# A two-helix minibinder against Streptomyces DsbA

An isoleucine near the end of a helix marks this site on the Streptomyces disulfide bond formation protein DsbA. Around it lies a mix of leucines and acidic residues, faced here by a 69-residue minibinder. All structures and effects on binding described here come from computation, and none is measured.

Target sequence: MNASAAPGPTGPARPVLDVWCDLQCSDCATALTDVRALRERYGDRLEIRLRHFPLAKHKHAYAAAQAAEEAAGQGQGWPYAEAVLARAEELGKGGEKVLLDVAGKLGLDAEEIDTALIDGRHLLAVDADEAEGKAIGVTGTPTYVIGGERLDGGKSQEGLRARIEEITDRLLAGDGSTAG

Starting binder: MSRRERRLRLSLERYAEVLERQGASFDAPPEAREAYEEALEAYQRYMSQQGYEVTEEMMKEAERERRRR

A model of the two together, with the target as the first chain:
Amino acid sequence: MNASAAPGPTGPARPVLDVWCDLQCSDCATALTDVRALRERYGDRLEIRLRHFPLAKHKHAYAAAQAAEEAAGQGQGWPYAEAVLARAEELGKGGEKVLLDVAGKLGLDAEEIDTALIDGRHLLAVDADEAEGKAIGVTGTPTYVIGGERLDGGKSQEGLRARIEEITDRLLAGDGSTAG
Amino acid sequence: MSRRERRLRLSLERYAEVLERQGASFDAPPEAREAYEEALEAYQRYMSQQGYEVTEEMMKEAERERRRR
Repeated sequence: MNASAAPGPTGPARPVLDVWCDLQCSDCATALTDVRALRERYGDRLEIRLRHFPLAKHKHAYAAAQAAEEAAGQGQGWPYAEAVLARAEELGKGGEKVLLDVAGKLGLDAEEIDTALIDGRHLLAVDADEAEGKAIGVTGTPTYVIGGERLDGGKSQEGLRARIEEITDRLLAGDGSTAG
Repeated sequence: MSRRERRLRLSLERYAEVLERQGASFDAPPEAREAYEEALEAYQRYMSQQGYEVTEEMMKEAERERRRR
């Protein structure tokens, strides 16, 4: 249907990059360089969404995902997730204390984050992300999805940002309908 | 009692409230049963990662205590 966008100066629907992450995963911490570069290049023209995929082997990843959901509700989802990833080794050792310290340093309501970890209000949202990730073939983190294409970003990041940029540029130009 | 035990009781009480807000309960009608079971399993899995064993009976009791007020 070619009526998906408003006429005039509004462009096509904004492309979405889903980034499937485990917040205790060092490979996801490494991926932040590319996420930041993409954010800088595209600004509001590309939506970058954090999708939770806490790996069973990471004792505190599930709690970190919930804390990030609460932080997102306070308007700072990505800043919180990035700060937690920057301290992923520390998170593995210190657990929830690290999650609350990150919240405090960002000026978030750390008491509400602690409450959210106690009452489990975000458990189902995290589980829904994990289930969707499994359904589309995510087996490790980070994994990127954009334009219907899944890109595995494990330890090898070479060429990955360039591919994401290629897909993003195609979507922004409307080439999804094949312009030549 | 211990700090861990107090945290467990608080967690159960608060999750019972979360379930109630979502229309899930141990006595949910058949059409809502699967949603309740998923919510309970998610909670049990999370609490196990935190070092707590949560049984369905413990959650049912927390839900009943909320109703008694």

The binder's first helix runs over the target's Ile118 and the loop at Gly120 and Arg121. Its second helix faces the target's Tyr62, Leu123, Leu124 and Asp127. Each step is compared with the reference, the best design up to that point.

## 1. S11L and Y43L

Together, S11L and Y43L are predicted to impair binding. In the reference, the binder's Ser11 hydrogen-bonds to the backbone of target Ile118, and its Tyr43 rests against target Leu123. The variant has no reliable bound arrangement. Leucine cannot make the serine's hydrogen bond or reproduce a flat aromatic face, so either change could be responsible. The starting design remains the reference.

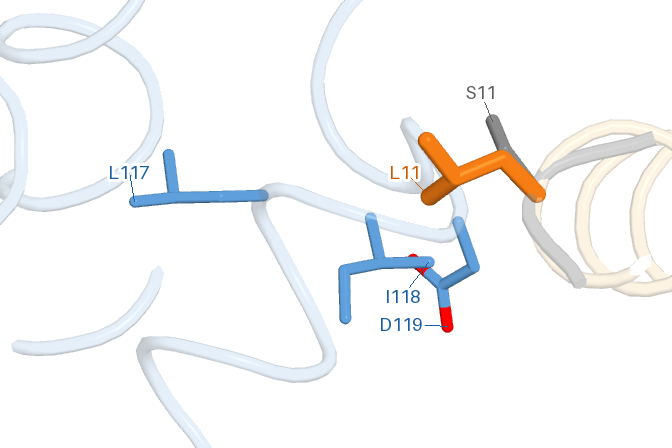
S11L near target Leu117, Ile118 and Asp119, with the variant laid onto the earlier pose; the old side chain is gray, the new one orange and the target's residues blue. Dashes in these pictures mark polar contacts in a single prediction; the description keeps to bonds found in a majority of the models.

## 2. Y15F and V18L

For Y15F with V18L, the predicted effect is strongly positive. Both sit on the binder's first helix. Tyr15 lies against target Gly120 and Leu123, whereas Phe15 only grazes Asp119 and Gly120. At binder position 18, the longer leucine keeps valine's contact with target Arg121 and trades Asp119 for Gly120.

Leucine may cover this loop better, and losing the tyrosine hydroxyl may ease the fit, though the contacts alone do not explain so large a gain. Both changes enter the reference.

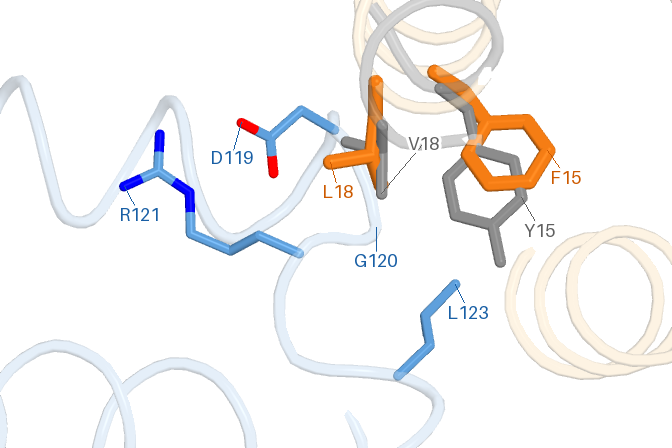
V18L and Y15F beside target Asp119, Gly120, Arg121 and Leu123.

## 3. R14E and Y46E

R14E and Y46E are predicted to impair binding severely. The binder's Arg14 normally lies against target Asp119. Its Tyr46, on the second helix, nestles among target Tyr62, Ala63, Gln66 and Leu123 and hydrogen-bonds to the backbone of Leu117.

The variant cannot be placed with confidence. One glutamate probably brings negative charge up to an aspartate, while the other puts a charge where a ring fitted. Neither is kept.

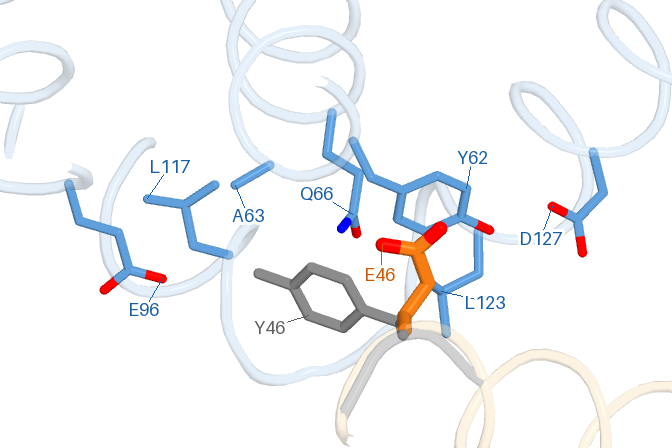
Y46E, laid onto the earlier pose, with target Tyr62, Ala63, Gln66, Leu117 and Leu123 among the residues drawn.

## 4. A42S and Y46Q

The predicted effect of A42S with Y46Q is strongly negative. The binder's Ala42 sits one turn before Tyr46, lightly touching target Tyr62, Leu123, Leu124 and Asp127. Serine adds polarity next to those leucines. Glutamine at 46 is neutral and can form hydrogen bonds, but lacks the ring and its reach. No convincing complex emerges, and the reference stands.

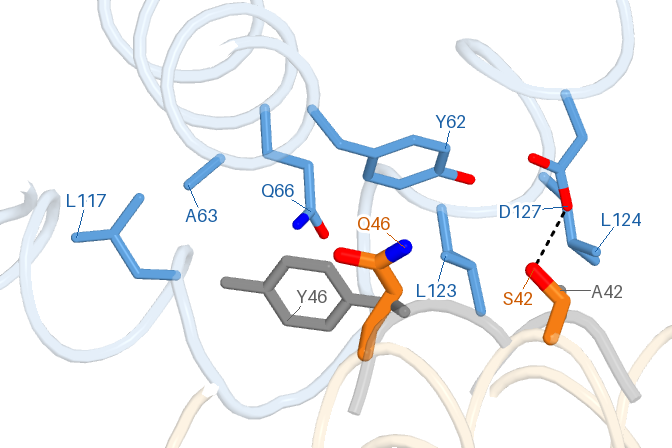
Y46Q and A42S near target Tyr62, Gln66, Leu117, Leu123 and Leu124.

## 5. R14T and A42Y

Pairing R14T with A42Y is predicted to impair binding greatly. Threonine is much shorter than the binder arginine that reaches target Asp119, and gives up its complementary charge. Tyrosine at binder position 42 needs far more room than alanine, in a spot already bordered by target Tyr62 and Leu123. Lost contact or crowding could explain why the variant finds no dependable pose. Both changes are dropped.

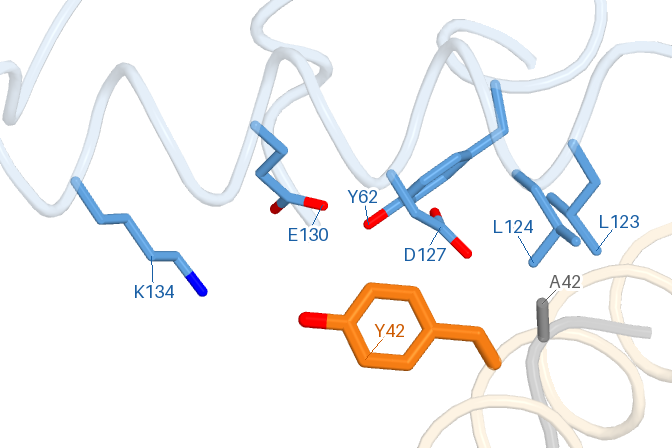
A42Y with nearby target residues, including Tyr62, Leu123, Leu124 and Asp127.

## 6. A42L and Q50Y

A42L and Q50Y have a large negative predicted effect. Leucine at binder position 42 would seem a chemical match for target Leu123 and Leu124, but alanine's light contact does not guarantee spare room. The binder's Gln50, further along the second helix, only brushes target Lys59, His60 and Glu96, and tyrosine adds bulk there too. The binding mode becomes uncertain, so a clash remains only a possibility. The reference is unchanged.

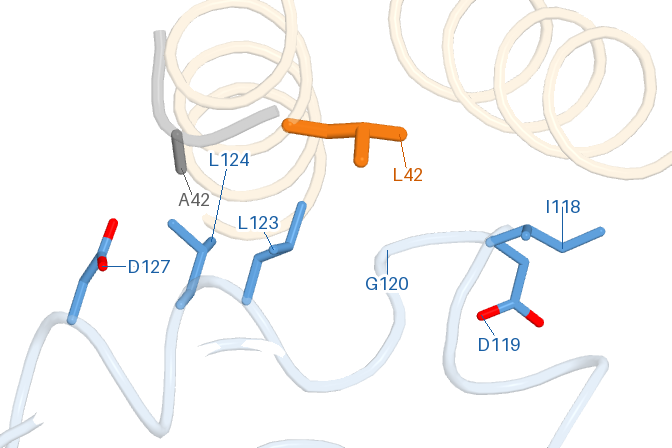
A42L, laid onto the earlier pose, near target Gly120, Leu123, Leu124 and Asp127.

## 7. E37R and Y43F

With E37R and Y43F, the predicted effect is sharply negative. Binder position 37 makes no lasting target contact as either residue, and Phe43 lies against target Leu123 just as Tyr43 does.

The losses appear on the binder's first helix: Arg7 loses its salt bridge to target Asp114, Ser11 its packing against Ile118, and Leu18 its packing against Gly120. The missing hydroxyl or the reversed charge may shift how the helices sit, but local contacts do not reveal which. The pair is discarded.

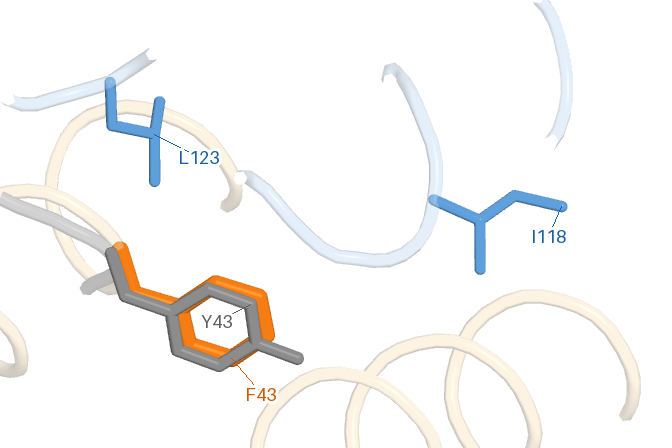
Y43F beside target Ile118 and Leu123.

## 8. L10R and R45D

L10R combined with R45D is predicted to impair binding heavily. In the reference, binder Leu10 makes a hydrophobic contact with target Ile118, and binder Arg45 forms salt bridges with target Asp127 and Glu130. The changes put a charge against the isoleucine and an acid opposite the acids. Both are plausible reasons for the absence of a trustworthy pose, and neither is retained.

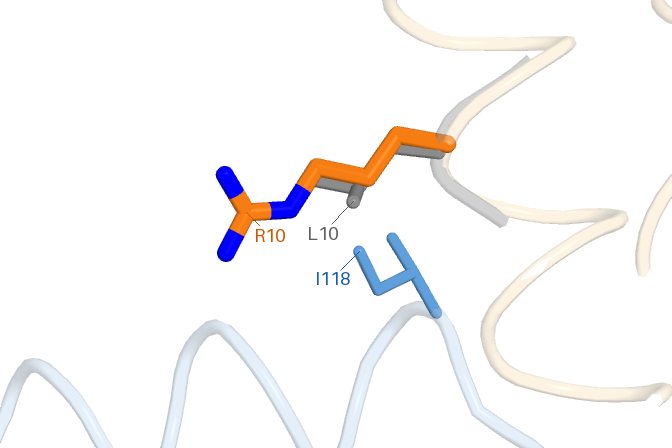
L10R next to target Ile118, with the variant laid onto the earlier pose.

## 9. E38K and Y46F

The predicted effect of E38K and Y46F is negative by a wide margin. The binder's Glu38 only skims target Leu124, and lysine reverses its charge. Phe46 keeps the aromatic ring but lacks the hydroxyl needed for the side-chain hydrogen bond to the backbone of target Leu117.

The variant has no well-defined position on the target. This suggests that a ring alone is insufficient, although Lys38 could also be responsible. The reference stays.

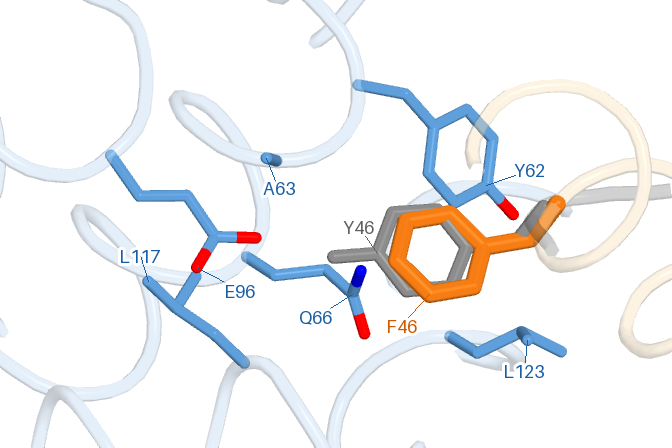
Y46F among target Tyr62, Ala63, Gln66, Glu96, Leu117 and Leu123.

## 10. L18A and Q50K

Introducing L18A and Q50K is predicted to impair binding substantially. Alanine removes most of the binder side chain that covers target Gly120 and Arg121. Lysine at binder position 50 could pair with target Glu96, but would also approach the positive Lys59. With no credible complex to inspect, lost loop packing is a reasonable but unproven explanation. Neither change goes forward.

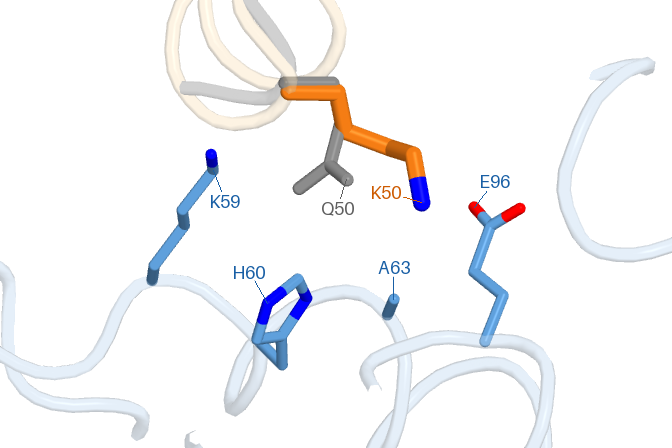
Q50K, laid onto the earlier pose, near target Lys59, His60, Ala63 and Glu96.

## 11. R45W and Y46A

R45W with Y46A has a strongly negative predicted effect. Tryptophan cannot replace the binder's salt bridges to target Asp127 and Glu130. Alanine, next door, gives up both the ring beside target Tyr62 and the hydrogen bond to Leu117. The variant does not dock reliably, which suggests that a neighboring aromatic cannot make up for these losses. The reference holds.

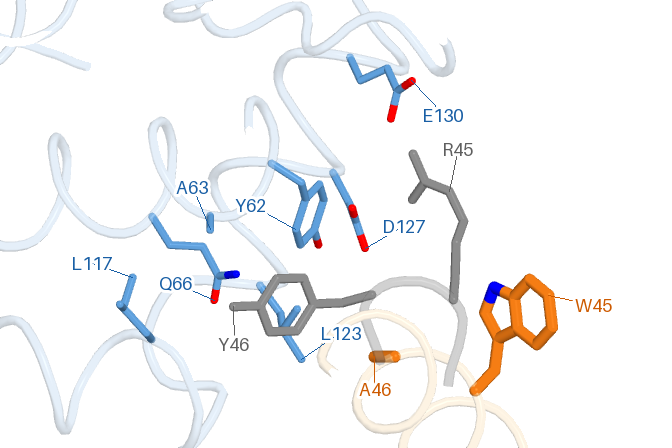
Y46A and R45W near target Tyr62, Leu117, Leu123, Asp127 and Glu130.

## 12. A32G and E38L

A32G and E38L are predicted to improve binding. Binder position 32, on the second helix, has no persistent target contact before or after. Leu38 touches target Leu124 lightly, much as Glu38 does.

A nonpolar side chain plausibly suits that leucine better, and it removes a negative charge near an acidic surface. Still, no new contact accounts for the gain, and the glycine may contribute. Both changes join the reference.

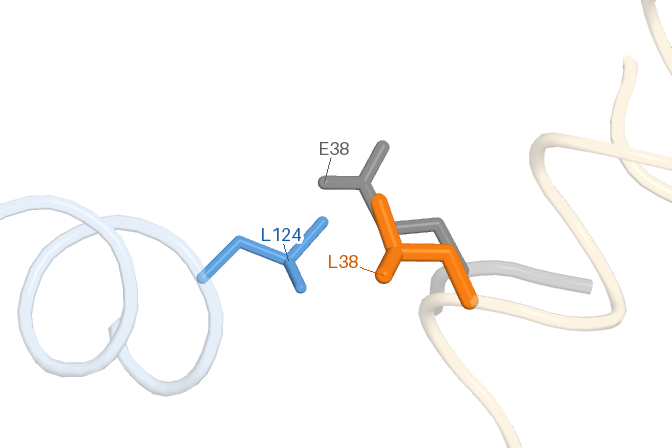
E38L beside target Leu124.

## 13. R45Y and Y46L

For R45Y and Y46L, the predicted effect is steeply negative. Moving tyrosine to binder position 45 sacrifices the salt bridge with target Asp127. Leucine at 46 remains hydrophobic, but lacks the flat ring that lies among target Tyr62, Ala63, Gln66, Leu117 and Leu123, and its side chain cannot hydrogen-bond. The pose is unresolved and the pair is set aside.

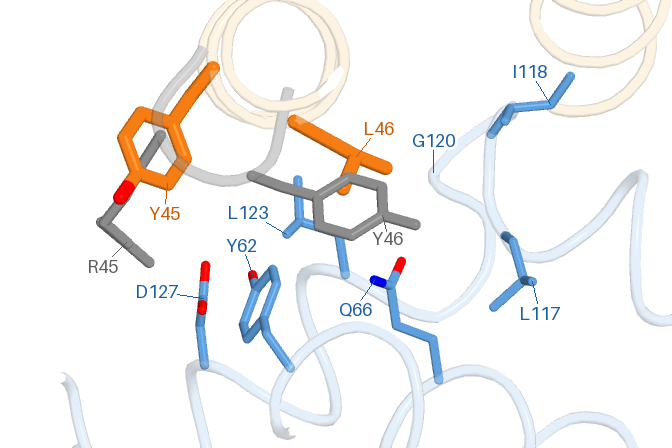
Y46L and R45Y near target Tyr62, Gln66, Leu117, Leu123 and Asp127.

## 14. F15W and A42L

Combining F15W with A42L is predicted to impair binding markedly. The binder's Phe15 lightly touches target Asp119 and Gly120, and its Ala42 does the same around target Leu123. Both replacements are larger, and no secure pose results. A42L also appears in step 6 with a similar outcome, which makes crowding at 42 a suspect and leaves the effect of tryptophan unclear. The reference is retained.

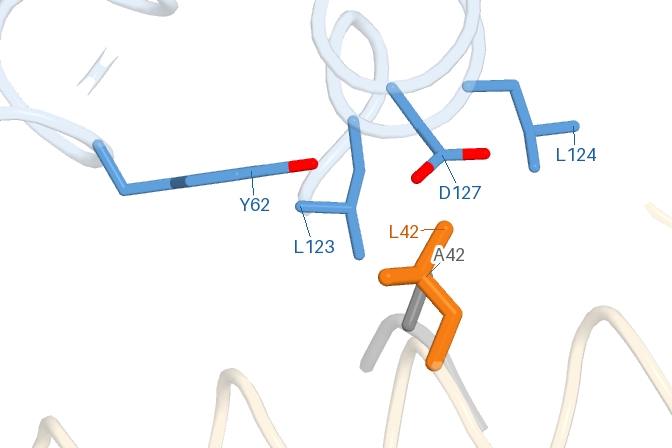
A42L facing target Tyr62, Leu123, Leu124 and Asp127.

## 15. A35L and Q50E

The predicted effect of A35L with Q50E is positive. The binder's Ala35 has no steady target contact, while Leu35 just reaches target Leu124. On the first helix, binder Arg14 gains packing against target Thr115.

Binder Gln50 grazes target Lys59, Ala63 and Glu96, whereas Glu50 sits close to the like charge of Glu96, normally an unfavorable arrangement. The extra hydrophobic contact may outweigh that cost, or Lys59 may soften it, but the two changes cannot be separated. Both are carried forward.

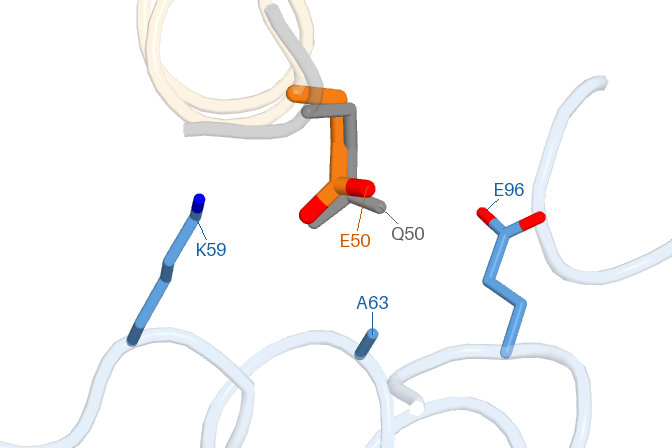
Q50E near target Lys59, Ala63 and Glu96.

## 16. E13R and Q22A

E13R and Q22A are predicted to impair binding. Both lie on the binder's first helix, and neither position makes a consistent target contact before or after. The contacts therefore offer no explanation, though an effect on the binder's own charge balance or helix packing is possible. The changes are not adopted.

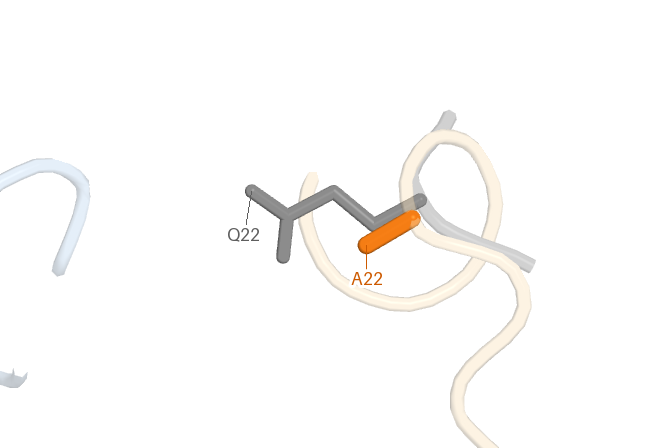
Q22A, with no target residue close enough to be drawn.

## The resulting design

The best design is the reference from step 15, carrying Y15F, V18L, A32G, A35L, E38L and Q50E. It is predicted to bind far better than the start, with a confidently modelled interface.

Final binder: MSRRERRLRLSLERFAELLERQGASFDAPPEGRELYELALEAYQRYMSQEGYEVTEEMMKEAERERRRR

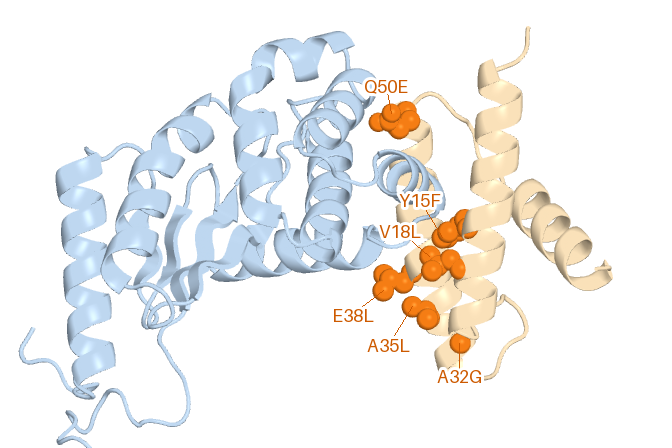
The final complex, with the target pale blue, the binder pale orange and the side chains that differ from the start as orange spheres.

## What this target wants

Since every change comes paired with another, the preferences at individual positions are inferences. On the binder's second helix, the predictions favor Tyr46, with its ring among target Tyr62, Ala63, Gln66 and Leu123 and its hydrogen bond to the Leu117 backbone. Every variant replacing it fares far worse. They also favor binder Arg45 opposite target Asp127, a small Ala42 and an aromatic Tyr43 against target Leu123, and leucines at 35 and 38 toward target Leu124.

On the first helix, the favored arrangement surrounds target Ile118 with the binder's hydrophobic Leu10, hydrogen-bonding Ser11 and long Arg7. That arginine, never varied, also forms salt bridges with target Glu96 and Asp114. Binder Arg14 covers target Thr115 and Asp119, while Phe15 and Leu18 lie along Asp119, Gly120 and Arg121.

The predictions argue against enlarging binder position 42, shrinking 18, removing the arginines at 14 and 45, or treating phenylalanine as interchangeable with tyrosine at 43 and 46. Binder Glu50 is tolerated, but its closeness to target Glu96 makes it a doubtful feature to copy.